# Design review: a minibinder against an oxidoreductase

Target oxidoreductase sequence: MALKYDYSGRTAFVTGAASGMGLAAAEGFAQAGANVVLVDRNEEALRNEAKKLTDAGHRALAVVCDVSKEADVEQAVQRAVSEFGSLDVAFNNAGIQADALELAEVKLEDFDRMLSVNLRGVFTCMKYELAQMRKQGSGSIVNNSSLGGFVGVPGRAAYHAAKHGIHGLTKTAGLEYAAQGIRVNAVAPGIIDTPMVAGMKQAEKGVIEDMMRDVPIKRLGTAQEVAAAVLWLGSDAASFVVGHVIAVDGGYVAR

Starting minibinder sequence: SKKEELEKIKEQKKKIRKIIKMLYDAMDKGEVDGDEGENLYIMLMDLLQRVERREEEVEEELE

The two are predicted to dock like this:
């Protein structure tokens, strides 16, 4: 039996919303009755997904934005408030990846690029989201982390630094804004069933099954399962949850 | 047989390495979402490490 959330009259701000978990969250917010602001740097994909939501009868706005650019983020938040009157829940999900490389070989410009999107981009979104939410006296921010926020792996230093850093931002902002009616939390997704994973299963049978031996639930998650946690954390049902990072990973990091 | 087990482990390693190469290629082309690619990398490396440890154990048993 699944809970249903009522987001009627509320505005959800979702970055990285053109695909993947961001899109799944945006769709979840729309189905729950929210006004949805979809934010992504990929203009064509973003406009297409926003159109699908408005064609289905939802209130949705596409805002093209690179979260590494402060002016873009400020404008995106202003557009959300101008269009819908408030910003009630945010899912800060935009991110990039980089190639595996030994730490001593990483160019500082590549390190800085990773941080500019995956860490400073989240900070910048939080900065403008919190500025708006404190005027409202209410709000909920959900940051997207990953397995890389809990563990390390060789060859991915900048990514893991960024994801660990998001946990720090989540805790400190959660403590700082709680008394003002604003909650800040994070989700840390595990491995999700995607077209990439489907291709791997087709290419070499058994490898994904072998990976699942390390996952206590013994299966891949879905983007909808991650979105469900985001909707919960964003809702009044999570009103006593502050500064928390919840792993949505089938038990992977609990080992 | 321990020799048969070792042969299966080596074949498993080849399959895992092929999937890792697919991931690198997709990352290089920008065909995978950043968090998706990183989580796959983390878990593939955990799998490879576990398989390599098992290979070492079996090789020691054959010596």
């Amino acid at each position: 039996m699944a809970l249903k959330y009522d987001y009627s009259g509320r505005t959800a701000f979702v970055t990285g919303a053109a695909s993947g978990m961001g899109l799944a969250a945006a769709e979840g917010f729309a189905q729950a009755g929210a006004n949805v602001v979809l934010v992504d740097r990929n203009e064509e994909a973003l406009r297409n997904e926003a159109k699908k939501l408005t064609d289905a009868g939802h209130r949705a706005l596409a805002v093209v934005c690179d979260v590494s650019k402060e002016a873009d983020v400020e404008q995106a938040v202003q557009r959300a408030v101008s269009e819908f009157g408030s910003l009630d829940v945010a899912f800060n999900n935009a991110g990039i990846q980089a190639d595996a490389l030994e730490l001593a070989e990483v160019k500082l410009e590549d390190f800085d690029r990773m941080l500019s999107v995956n860490l400073r981009g989240v900070f910048t979104c939080m900065k403008y989201e919190l500025a708006q939410m404190r005027k409202q006296g209410s709000g909920s921010i959900v940051n997207n982390s990953s397995l890389g926020g809990f563990v390390g792996v060789p060859g991915r230093a900048a990514y893991h630094a960024a994801k660990h850093g998001i946990h720090g931002l989540t805790k400190t902002a959660g403590l700082e804004y709680a008394a003002q009616g604003i909650r800040v939390n994070a989700v840390a997704p595990g491995i999700i069933d995607t077209p990439m994973v489907a291709g791997m299963k087709q290419a070499e049978k058994g490898v994904i099954e072998d990976m699942m031996r390390d996952v206590p639930i013994k299966r891949l998650g879905t983007a909808q399962e991650v979105a469900a946690a985001v909707l919960w954390l964003g809702s009044d049902a999570a009103s006593f949850v502050v500064g928390h990072v919840i792993a949505v990973d089938g038990g992977y990091v609990a080992r | 047989s321990k020799k048969e087990e070792l042969e299966k482990i080596k074949e498993q390693k080849k399959k895992i390495r092929k999937i890792i190469k697919m991931l690198y290629d997709a990352m290089d082309k920008g065909e995978v979402d950043g968090d998706e690619g990183e989580n796959l990398y983390i878990m593939l490396m955990d799998l490879l490490q576990r398989v390599e440890r098992r290979e070492e154990e079996v090789e020691e048993e054959l010596e």

Every structure here was computed, and every outcome was inferred from those models rather than measured.

## 1. A26L and M27S

With A26L and M27S, predicted binding was essentially unchanged, so the starting sequence remained the working design. On the binder's first helix, Leu26 lay against target Met196 as alanine had. Ser27 hydrogen-bonded to target Gln97, replacing methionine's packing and backbone bond there.

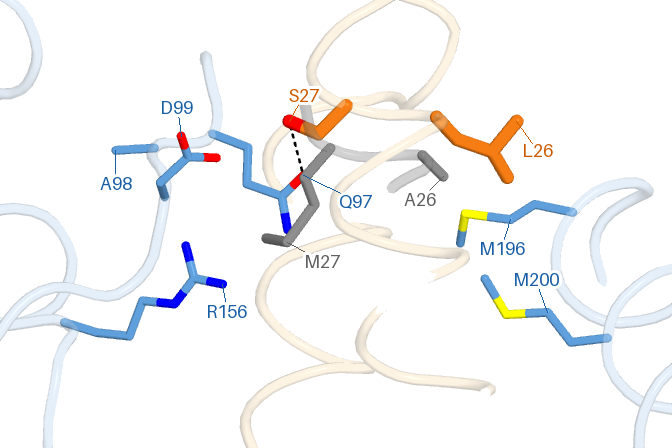
A26L and M27S are shown with old side chains in gray, new ones in orange and target residues, including Gln97 and Met196, in blue. In every panel, a dashed line is a polar contact in that particular model; the discussion ignores those that don't recur across predictions.

## 2. E38L and I42M

The candidate carrying E38L and I42M ranked lower. On the binder's second helix, Leu38 still touched target Arg156 and Tyr159 but could not form glutamate's salt bridge to the arginine. Met42 kept target Leu147 and Val153 but lost His160. Either loss could have contributed.

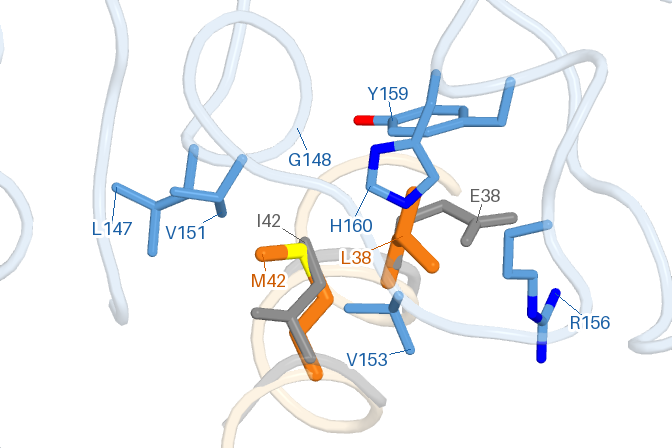
E38L and I42M are shown with target Val153, Arg156, Tyr159 and His160.

## 3. M22I and N39W

Together, M22I and N39W were predicted to weaken binding. Binder Asn39 had hydrogen-bonded to the target backbone at Leu147, Pro189 and Gly190. Tryptophan exchanged those bonds for broader packing, possibly leaving polar backbone groups without partners. Binder Ile22 also lost methionine's contact with target Ala203.

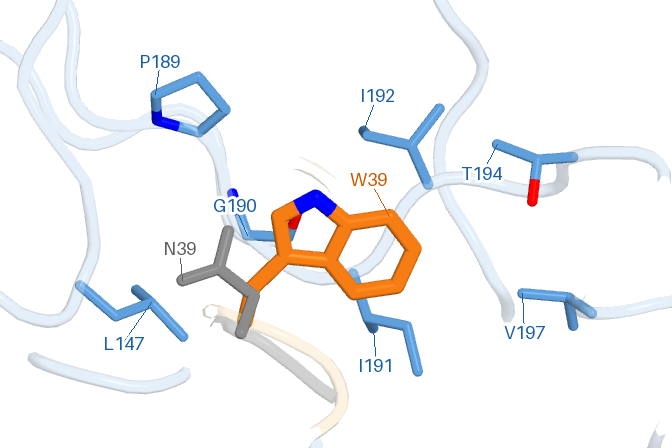
N39W is shown with target Leu147, Pro189, Gly190 and Ile191.

## 4. E38Q and L40K

The modelled interface deteriorated with E38Q and L40K. Binder Gln38 held target Arg156 through a hydrogen bond in place of the salt bridge. Lys40 bonded to the backbone of target Ile192 but brought a charge beside nonpolar Ile191 and Met200, where shedding water would probably be costly.

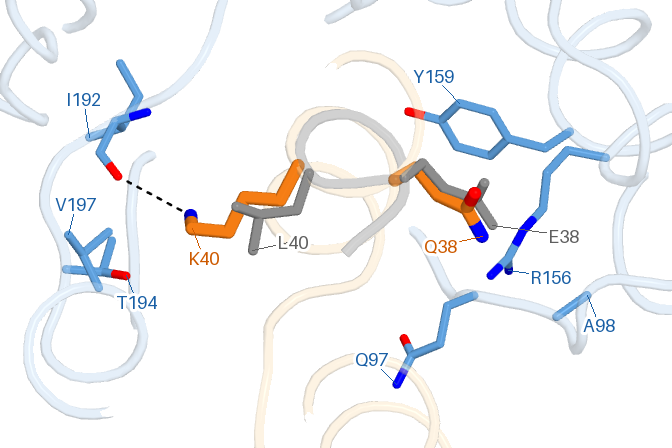
E38Q and L40K appear alongside target Arg156, Tyr159, Ile192 and Val197.

## 5. I42V

On its own, I42V had a negative predicted effect. Binder Ile42 had spanned target Leu147, Val153 and His160, whereas valine, one carbon smaller, reached only Val153. The pocket appeared to need isoleucine's extra length.

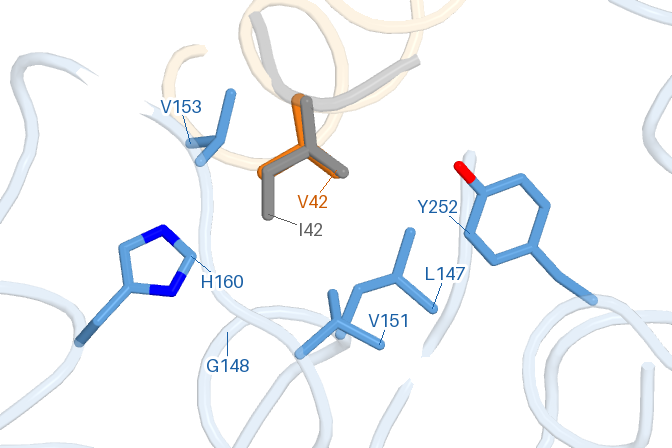
I42V is shown among target Leu147, Val153 and His160.

## 6. D28R and D46F

Predicted binding improved with D28R and D46F, and both entered the working design. Binder Asp28 had sat near the like charge of target Asp99, and arginine turned that likely repulsion into a salt bridge. Phe46 gave up aspartate's hydrogen bond to target Tyr252 and salt bridge to Arg255, covering nonpolar Val151 and Val153 instead. Either substitution could account for the gain.

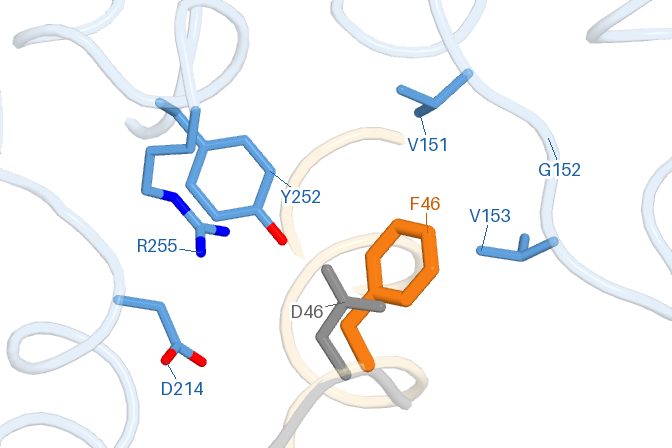
D46F is shown with target Val151, Val153, Tyr252 and Arg255.

## 7. K18S

The K18S candidate ranked about level with the working design and was not kept. Binder Ser18 replaced a salt bridge to target Glu204 with a hydrogen bond, suggesting that this charge pair was dispensable.

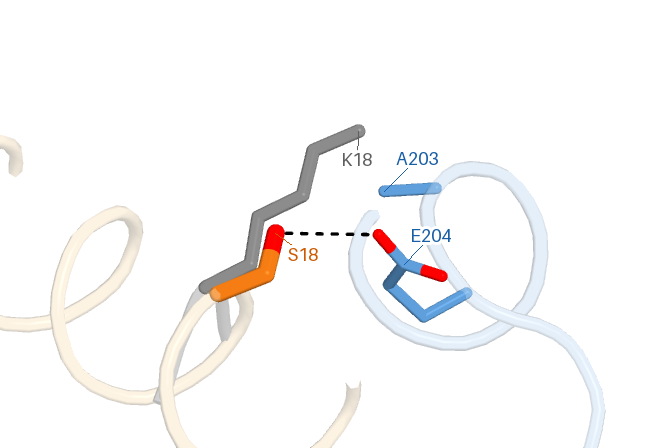
K18S appears beside target Ala203 and Glu204.

## 8. G34P

G34P was predicted to strengthen binding and was carried forward. Near the start of the binder's second helix, glycine had made a backbone hydrogen bond to target Gln97. Proline instead rested against target Gly95, Ile96 and Gln97. The wider contact probably helped, and the rigid ring may also have steadied the helix's first turn.

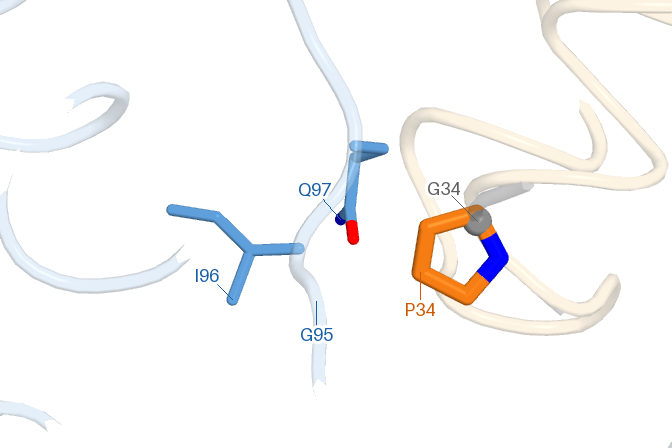
G34P is shown with target Gly95, Ile96 and Gln97.

## 9. N39Y

Predicted binding fell sharply with N39Y. The binder's new tyrosine reached target Met21, Ser146 and Ile192, among others, but lost asparagine's hydrogen bonds to the target backbone. As with tryptophan, aromatic bulk apparently could not replace that polar fit.

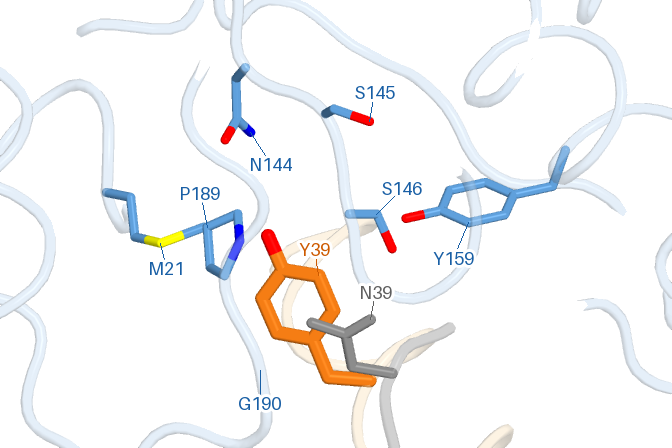
N39Y is shown among target Met21, Ser146, Pro189 and Gly190.

## 10. M22Q and L44F

Combining M22Q with L44F lowered the ranking. Binder Met22 had covered target Met196, Gly199, Met200 and Ala203, while polar glutamine only grazed Ala203. Phe44 added target Met200 and Val207 to leucine's Met211 contact, but binder Ile16 lost Val207. The losses on the first helix may have outweighed the new packing.

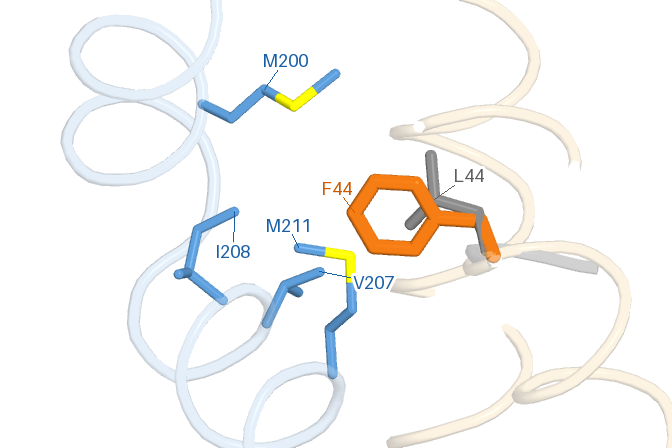
L44F appears with target Met200, Val207 and Met211.

## 11. Q12M and I19A

The modelled interface improved with Q12M and I19A, making this candidate the working design. Binder Met12 traded a hydrogen bond to target Asp210 for packing against Gly206 and Val207. Ala19 kept only target Met200, and binder Lys15 moved from target Glu204 to the Lys205 backbone. The smaller alanine may have let the helix settle differently, though neither substitution was tested alone.

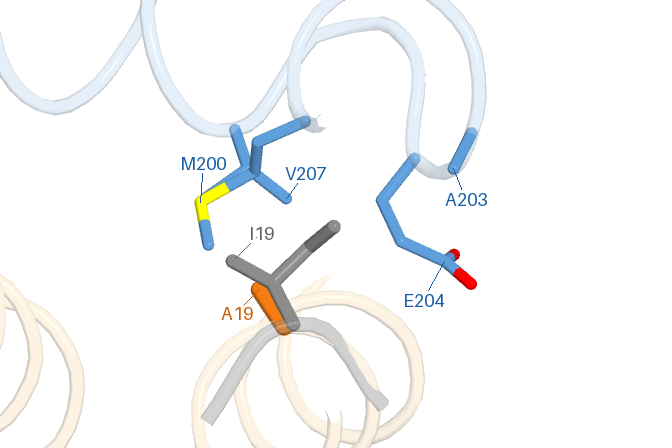
I19A is shown with target Met200, Glu204 and Val207.

## 12. N39H and F46A

The predicted effect of N39H with F46A was strongly negative. Binder His39 retained the backbone bonds to target Pro189 and Gly190 and bonded to Ser146, but lost Leu147. Ala46 no longer reached target Val151 or Val153. Losing the ring plausibly mattered, although histidine may also have fitted poorly.

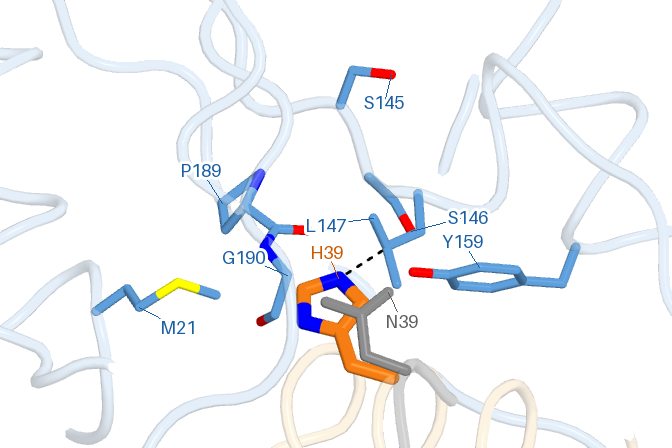
N39H is shown among target Ser146, Leu147, Pro189 and Gly190.

## 13. Y41E and F46I

Y41E and F46I reduced predicted binding. Binder Glu41 gained a salt bridge to target Arg156 but lost tyrosine's contact with Val153. Ile46 merely brushed target Tyr252 and missed Val151 and Val153. The new charge pair apparently did not repay the lost hydrophobic cover.

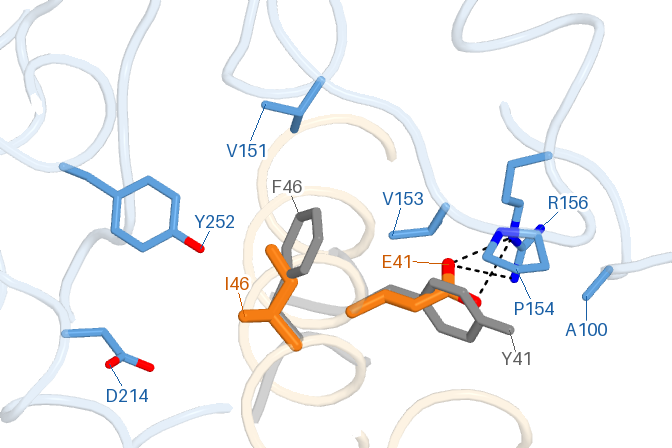
Y41E and F46I appear with target Val151, Val153, Arg156 and Tyr252.

## 14. A26V and M27F

With A26V and M27F, the candidate ranked far lower. Binder Val26 scarcely met target Met196, and binder Met22 lost its contacts with Met196 and Gly199. Phe27 reached target Arg156 but lost the backbone hydrogen bond to Gln97. The bulkier pair may have displaced the helix, but the contacts did not fully explain so large a drop.

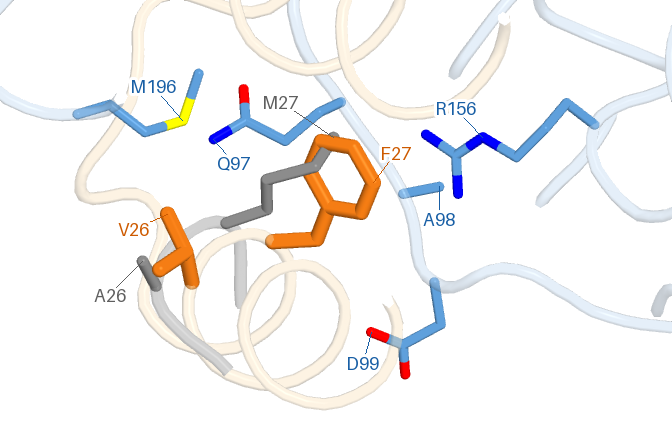
A26V and M27F are shown with target Gln97, Arg156 and Met196.

## 15. M12I and M43F

The modelled interface deteriorated greatly under M12I and M43F. Binder Ile12 lost methionine's hold on target Gly206 and Val207, and binder Ile16 also parted from Val207. Phe43 kept its predecessor's partners and added target Val215. The contacts thus pointed toward position 12, although crowding by the rigid ring remained possible.

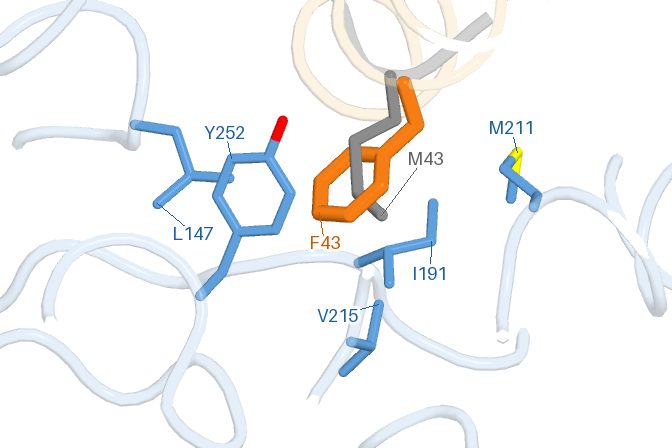
M43F is shown among target Leu147, Ile191, Met211, Val215 and Tyr252.

## 16. K15H and R50H

K15H and R50H were predicted to weaken binding substantially. Binder His15 bonded to target Glu204 instead of the Lys205 backbone, and His50 lost arginine's salt bridge to target Asp214. Histidine, shorter and mostly neutral, probably lacked the reach or charge needed at one or both sites.

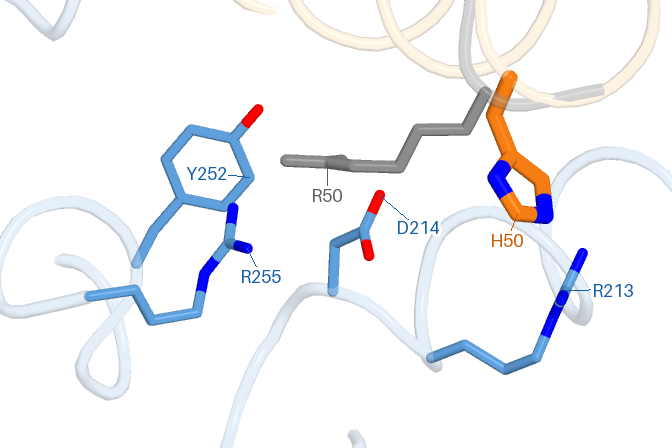
R50H appears with target Arg213 and Asp214.

## The final design and what this target wants

The best design was candidate 11, carrying Q12M, I19A, D28R, G34P and D46F. It ranked far higher than the start, and its interface was predicted with confidence.

Final sequence: SKKEELEKIKEMKKKIRKAIKMLYDAMRKGEVDPDEGENLYIMLMFLLQRVERREEEVEEELE

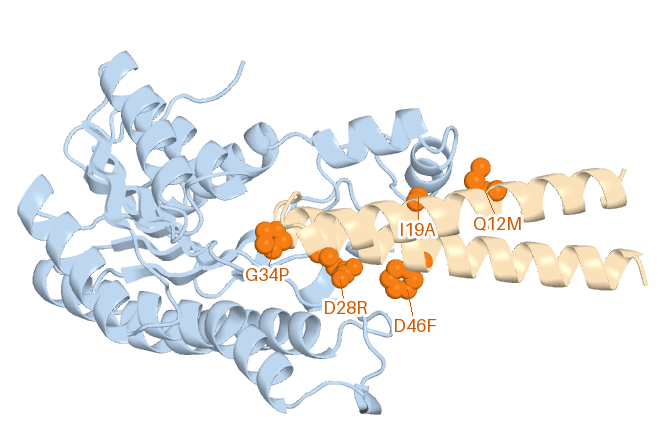
The final complex is shown with the target in pale blue, the binder in pale orange and side chains that differ from the start as orange spheres.

On the binder's second helix, the predictions favored hydrophobic packing around a few polar anchors. Single substitutions gave the clearest evidence: proline at 34 against target Gly95 to Gln97, compact asparagine at 39 bonding to the target backbone, and isoleucine at 42 spanning target Leu147, Val153 and His160. Paired substitutions suggested an aromatic ring at 46 over target Val151 and Val153, leucine at 40, tyrosine at 41, and salt bridges from binder Glu38 and Arg50 to target Arg156 and Asp214. Binder Asp35 bonded to target Asn144, Tyr159 and Lys163 but was never varied.

On the first helix, where the gains came only in pairs, the models favored flexible methionines at 12 and 22 along the target's Met196 to Val207 stretch, a small residue at 19, and a positive charge at 28 facing target Asp99. Position 18 tolerated losing its charge.

The predictions argued against rings at binder position 39 and a shorter side chain at 42. Less directly, they disfavored neutralizing 38 or 50, charging 40, removing the ring at 46, and combining valine at 26 with phenylalanine at 27.